User: The target is an Aeromonas DUF4426 domain-containing protein: MRAWLGALLGMMLALPSQAEQVKEVGPWNVHYSAFASSFLTPEVATQYQVERSRYNGVINIAVQDKQGVSQTVGIVGEARNLTGTVRTLTFREVKEGKAIYYLAELPYRNEDTYRISLTLMGNGKQWPLEFQHTFYVE

The starting minibinder has 63 residues: SVEEEIRSIVEIGREAARKRREGKGDEAEKLLKELWDETKEFAKNNDIDYYEVHFFFLILVHQ

Computed backbone of the complex, before any changes:
Amino acid sequence: MRAWLGALLGMMLALPSQAEQVKEVGPWNVHYSAFASSFLTPEVATQYQVERSRYNGVINIAVQDKQGVSQTVGIVGEARNLTGTVRTLTFREVKEGKAIYYLAELPYRNEDTYRISLTLMGNGKQWPLEFQHTFYVE
Amino acid sequence: SVEEEIRSIVEIGREAARKRREGKGDEAEKLLKELWDETKEFAKNNDIDYYEVHFFFLILVHQ
């Protein structure tokens, strides 16, 4: 039972996905997403110390090796919107079973488009990862 | 099948995200509650930790 729980992230490779939501980064496949914190239940948001708000976003990063096994990495980065606001992203590690996620909060206004620029670190090496996301306030 | 269940739940969440982008917050909220309910049932029926399943679906929804 618990063995196949770790395989749930591996199933991400079998489902239809957007090409911009997973990138091969050195020895890793990196799954990235951004969403409004209101997609979290109040219980989950409390558990991971995320402020649930229609003005607060979450950046979620999951790093796997080529066999789909979650990896521990260092992550630093920033988000820049179209008006020039720059916000430093502070990631915290969340382990659930064999899954490892990295979460950072990102305040936003309606229709804010952020360019997210990350540096992933492991095994004495660094790799860049960049993507964009637009947030909406209902 | 489990795969079919996963696809069905993911589609609920993706529809909620589409409604949010369309400015249809009321519809998005209804779909979000469906996503949470289905996620809880999936975790229960498969004896999987709810918090792990919740994040699993949010990653898939926003891919």
């Amino acid at each position: 039972m618990r063995a196949w729980l770790g395989a749930l992230l591996g199933m991400m490779l079998a489902l239809p996905s957007q090409a911009e939501q997973v990138k091969e980064v050195g020895p890793w496949n990196v799954h990235y997403s951004a969403f409004a914190s209101s997609f979290l239940t109040p219980e989950v948001a409390t558990q991971y110390q995320v402020e649930r708000s229609r003005y607060n976003g979450v950046i979620n990063i999951a790093v796997q090796d080529k066999q789909g096994v979650s990896q521990t990495v260092g992550i630093v980065g920033e988000a820049r919107n179209l008006t020039g606001t720059v916000r430093t992203l502070t990631f915290r590690e969340v382990k659930e079973g064999k899954a490892i996620y990295y979460l950072a909060e990102l305040p936003y206004r309606n229709e804010d488009t952020y360019r997210i620029s990350l540096t992933l670190m492991g095994n004495g090496k660094q790799w860049p990862l960049e993507f964009q996301h637009t947030f909406y306030v209902e | 099948s489990v795969e079919e269940e996963i696809r069905s739940i993911v589609e609920i969440g993706r529809e909620a995200a589409r409604k949010r982008r369309e400015g249809k917050g009321d519809e998005a909220e209804k779909l979000l509650k469906e996503l949470w309910d289905e996620t809880k049932e999936f975790a229960k029926n498969n004896d999987i930790d709810y918090y792990e399943v919740h994040f699993f679906f949010l990653i898939l929804v926003h891919q």

Where do they meet?

Reply: The site spans target strand residues F35, Y101 and L103, the mostly helical stretch from S38 to Y48, and a hydrophobic N-terminal segment. It also includes the acidic E43, E96 and E138. All structures and outcomes here come from computation, not measurement.

User: What does R to A at position 20 do?

Reply: Binder R20, in the first helix, hydrogen-bonds to target S38 and rests against Y136 and E138. The candidate ranks worse. Alanine only grazes the target, probably being too short to replace those contacts.

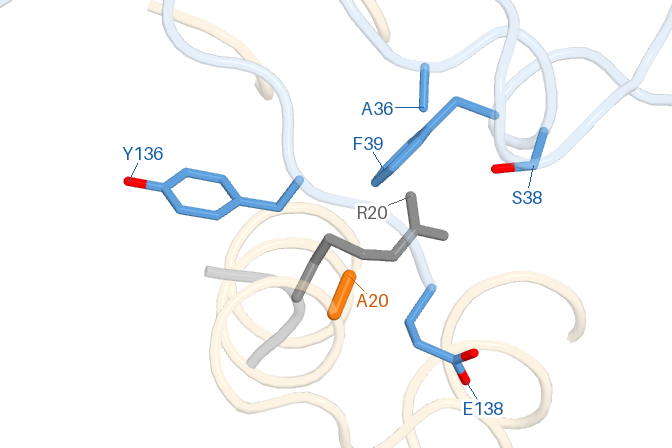
R to A at position 20 near target S38, Y136 and E138, with the old side chain gray, the new orange and target residues blue. In every panel, a dashed line is a polar contact in that particular model; the text goes by what most predictions agree on, which may be fewer bonds.

User: And E to F at position 52 with H to Y at position 54?

Reply: In the binder's third helix, E52 skims target E96, A99 and Y101, while H54 contacts target L40 and V44 and hydrogen-bonds to the T41 backbone. Predicted binding is far weaker. The binder cannot be placed reliably, so the cause is unclear.

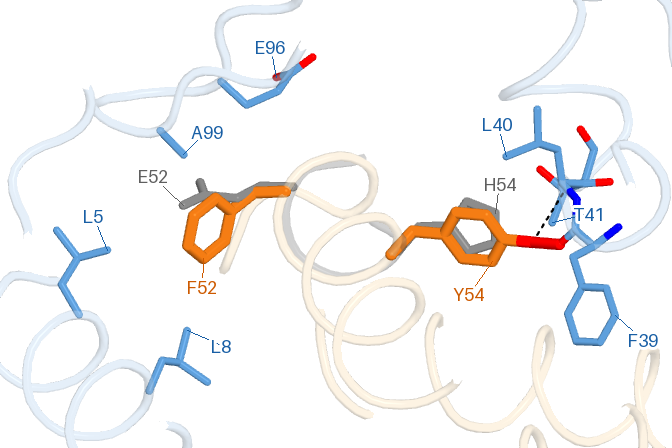
E to F at position 52 and H to Y at position 54, with target L40, T41 and E96.

User: What about E to H at position 52?

Reply: Binder E52 has only those glancing contacts. Computed binding is about unchanged, so the start remains the current lead. Histidine reaches target Y101, apparently to little benefit.

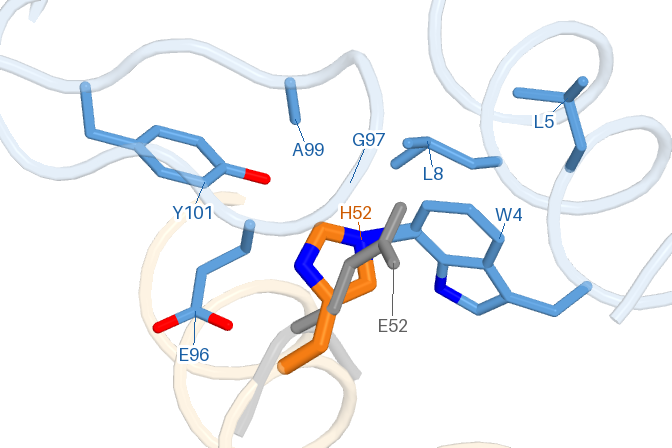
E to H at position 52, near target E96 and Y101.

User: How about N to Y at position 46 with L to I at position 58?

Reply: Binder N46, in the second helix, touches target W4; binder L58, in the third, meets target F35 and F39. This candidate ranks better and becomes the current lead. The tyrosine makes no lasting contact, while isoleucine keeps both rings and adds target L40. Its branching may suit this hydrophobic patch, though neither substitution is isolated.

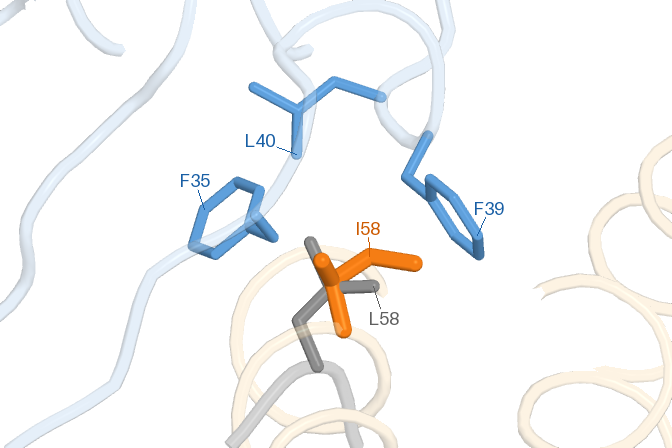
L to I at position 58, with target F35, F39 and L40.

User: What follows from E to K at position 52?

Reply: Binder E52 now lies against target E96, acid beside acid. The ranking holds roughly level, and the substitution is dropped. Lysine still touches E96, so reversing the charge seems insufficient.

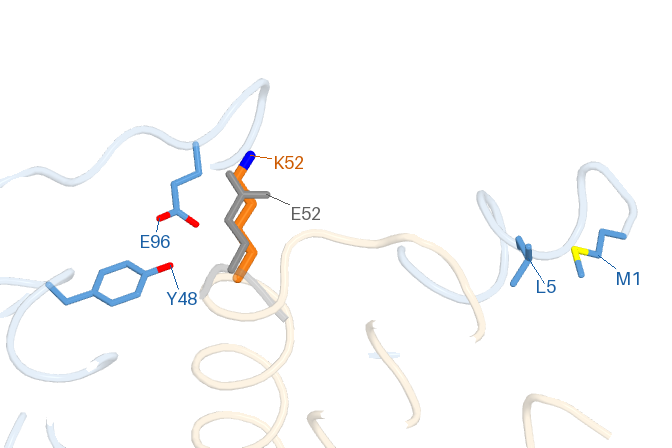
E to K at position 52, near target Y48 and E96.

User: And W to E at position 36 with E to F at position 52?

Reply: Binder W36, in the second helix, covers target F39, L40 and T41 and hydrogen-bonds to the F39 backbone; binder E52 adjoins target E96. Computed binding goes up, making this the current lead. The new glutamate touches only target T41 and sits near acidic E43. Phenylalanine meets target E96, A99 and Y101, and its backbone hydrogen-bonds to Y48. That packing may outweigh the lost tryptophan contacts, but the gain belongs to the pair.

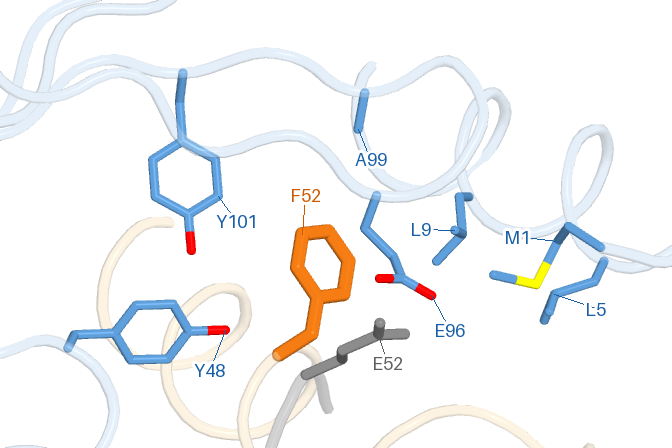
E to F at position 52, with target Y48, E96, A99 and Y101.

User: What about I to V at position 59 with H to R at position 62?

Reply: Near the binder's C-terminus, I59 contacts target N60 and Y101, and binder H62 leans on target F35 and F39. The candidate ranks far worse, with no dependable bound arrangement. Less bulk or added charge might disrupt packing against these rings.

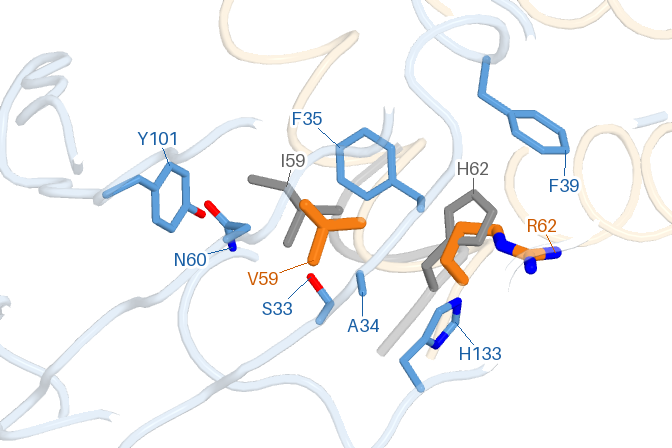
I to V at position 59 and H to R at position 62, near target F35, F39, N60 and Y101.

User: And D to N at position 47 with Y to E at position 51?

Reply: Binder loop residue D47 has no stable partner, while Y51 lies along target E43, V44 and Q47. The predicted effect is negative. Asparagine stays unengaged, and glutamate keeps only V44 and Q47. Trading a ring for an acid near E43 is a plausible cost.

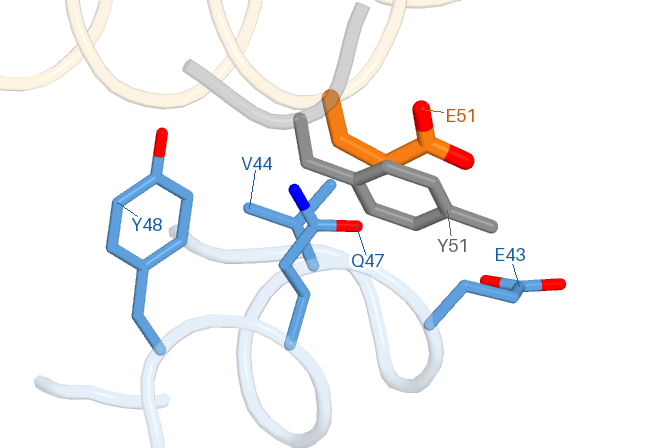
Y to E at position 51, with target E43, V44 and Q47.

User: How does F to R at position 52 fare with I to M at position 59?

Reply: Binder F52 engages target Y48, E96, A99 and Y101; binder I59 meets target N60 and Y101. Computed binding goes down sharply. Methionine keeps both partners, but arginine retains only E96, suggesting that lost ring packing contributes.

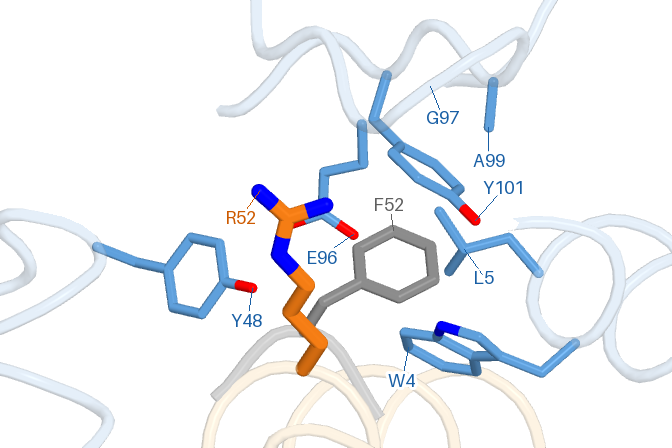
F to R at position 52, near target Y48, E96 and Y101.

User: What about R to V at position 14 with F to L at position 57?

Reply: Binder R14 brushes target P16, and binder F57 has no consistent target contact. The pair is predicted to diminish binding greatly. Neither replacement engages the target, and binder R20 loses contacts with target S38. Local contacts do not explain this; the binder's own fold may be affected.

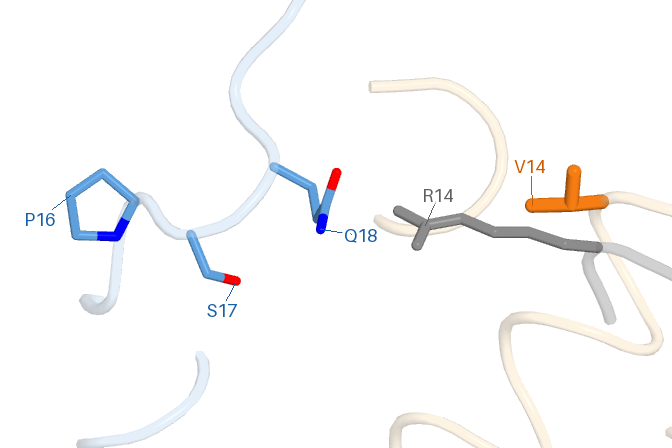
R to V at position 14, near target P16, S17 and Q18.

User: And R to F at position 14 with F to R at position 52?

Reply: Binder R14 skims target P16, while binder F52 sits against target E96, A99 and Y101. Predicted binding is much weaker. Position 14 finds no partner, and the new arginine forms a salt bridge with E96 but loses Y48, A99 and Y101. Charge pairing apparently cannot offset the combined losses.

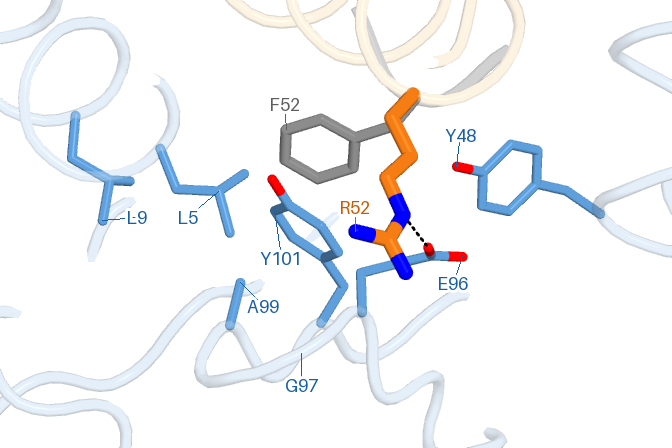
F to R at position 52, with target E96, A99 and Y101.

User: What happens with F to E at position 52 and H to K at position 54?

Reply: Binder F52 occupies the patch by target Y101, and binder H54 holds target L40, T41 and V44. The predicted effect is strongly negative. No trustworthy placement emerges, so blaming the loss of both rings is tentative.

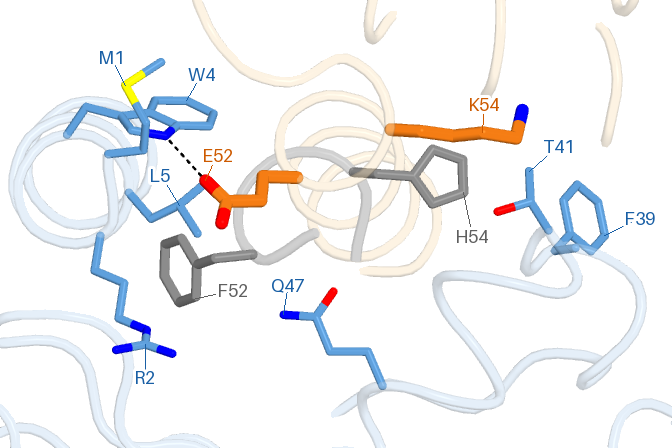
F to E at position 52 and H to K at position 54, with target L5, F39 and T41.

User: And F to E at position 52 with H to F at position 62?

Reply: Binder F52 covers that same patch, and H62 contacts target F35 and F39. This ranks far worse. Position 62 keeps its partners, whereas glutamate touches only target L5 and E96. Lost packing at 52 probably contributes.

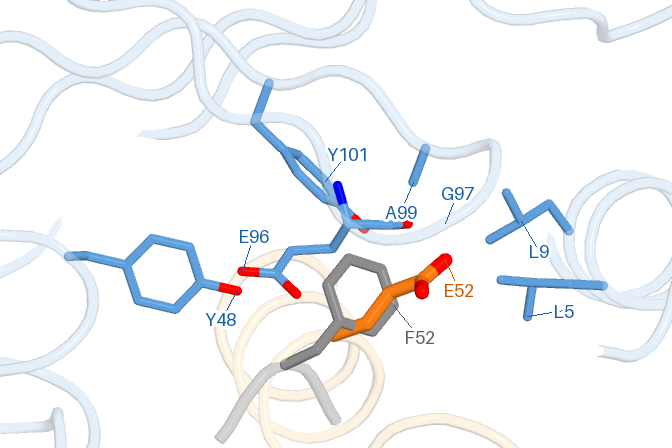
F to E at position 52, near target L5, E96 and Y101.

User: What does F to L at position 55 do?

Reply: Binder F55, midway along the third helix, touches target F35, L40, V44, Y48, Y101 and L103. The substitution is predicted to boost binding and joins the current lead. Leucine keeps just Y48, Y101 and L103. Contacts alone do not explain the gain; a smaller hydrophobic group may let the helix settle better.

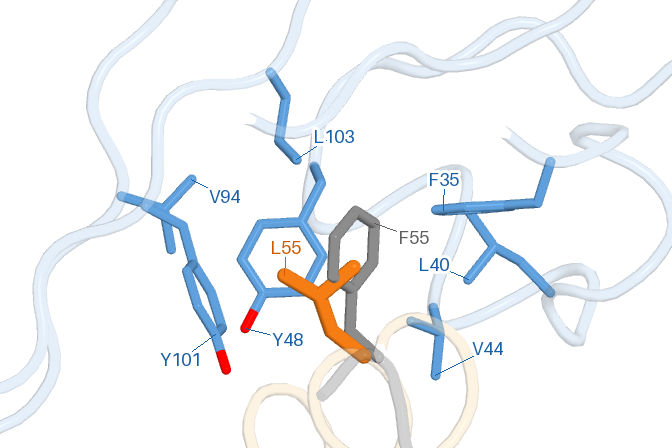
F to L at position 55, with target Y48, Y101 and L103.

User: How about F to N at position 52?

Reply: Binder F52 still rests on target E96, A99 and Y101. Computed binding goes down. Asparagine preserves the backbone hydrogen bond to target Y48 and touches L5 and E96, but loses A99 and Y101, suggesting that the ring itself matters.

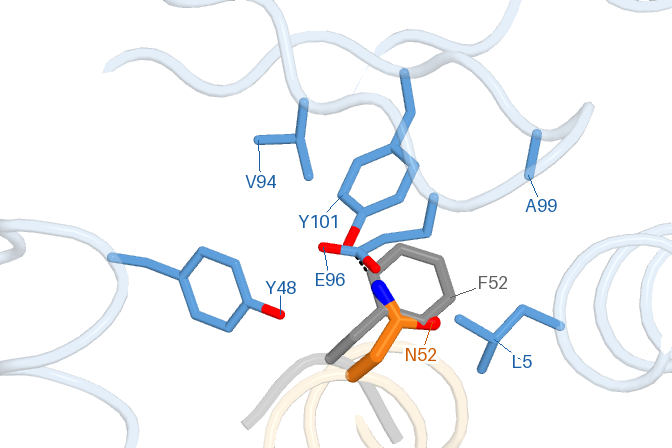
F to N at position 52, near target L5, Y48 and E96.

User: And Y to N at position 46 with L to F at position 55?

Reply: Binder Y46 lacks a steady partner, while L55 meets target Y48, Y101 and L103. Restoring both starting residues ranks worse. Asparagine grazes target W4, phenylalanine spreads wider but misses Y101, and binder Y51 loses its hold on target Y48. Bulk at 55 may displace its neighbors.

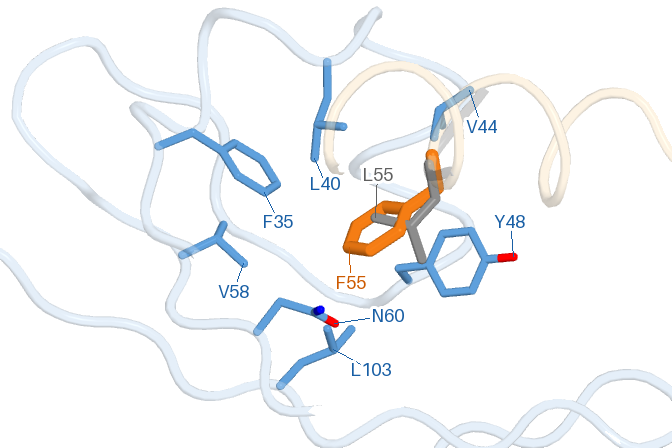
L to F at position 55, with target F35, V44, Y48 and L103.

User: What about F to E at position 52 alone?

Reply: Binder F52 engages target Y48, E96, A99 and Y101. Predicted binding is weaker. Glutamate gains a salt bridge to target R2 but, of its former partners, keeps only the like-charged E96, which is probably a poor trade.

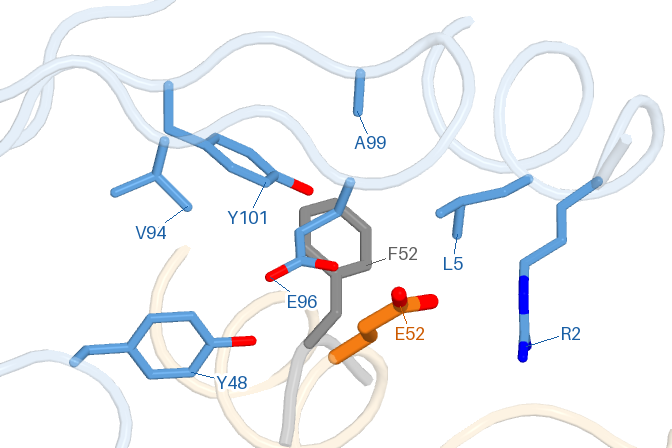
F to E at position 52, near target R2, E96 and Y101.

User: Which design ranks best overall?

Reply: The one carrying E36, Y46, F52, L55 and I58 ranks far better than the start and has a confidently predicted interface: SVEEEIRSIVEIGREAARKRREGKGDEAEKLLKELEDETKEFAKNYDIDYYFVHLFFIILVHQ

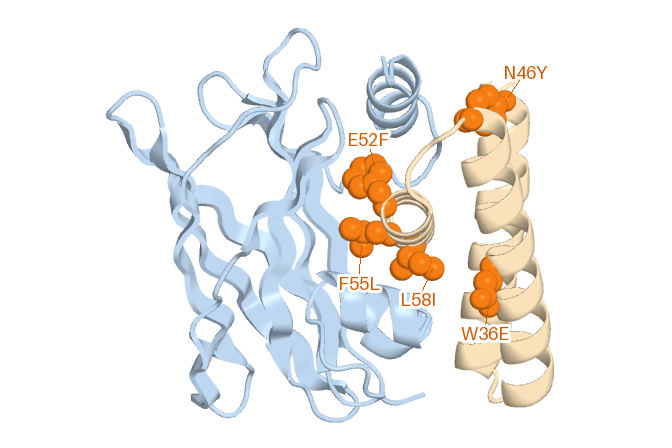
The final complex, with the target pale blue, the binder pale orange and substituted side chains as orange spheres.

User: What does this target want from a binder?

Reply: The predictions favor a largely hydrophobic face on the binder's third helix: phenylalanine at 52 against target A99 and Y101, and leucine rather than phenylalanine at 55 against target Y48, Y101 and L103. They also favor a long hydrogen-bonding arginine at 20, reaching target S38.

Paired substitutions give less direct support for aromatic Y51, histidines at 54 and 62, and branched isoleucines at 58 and 59 in the binder. Its E36 and Y46 have no separately shown benefit.

The predictions argue against charged or small polar residues at 52, even with target E96 nearby, and against assuming that binder residues with little target contact, such as R14 and F57, are free to change.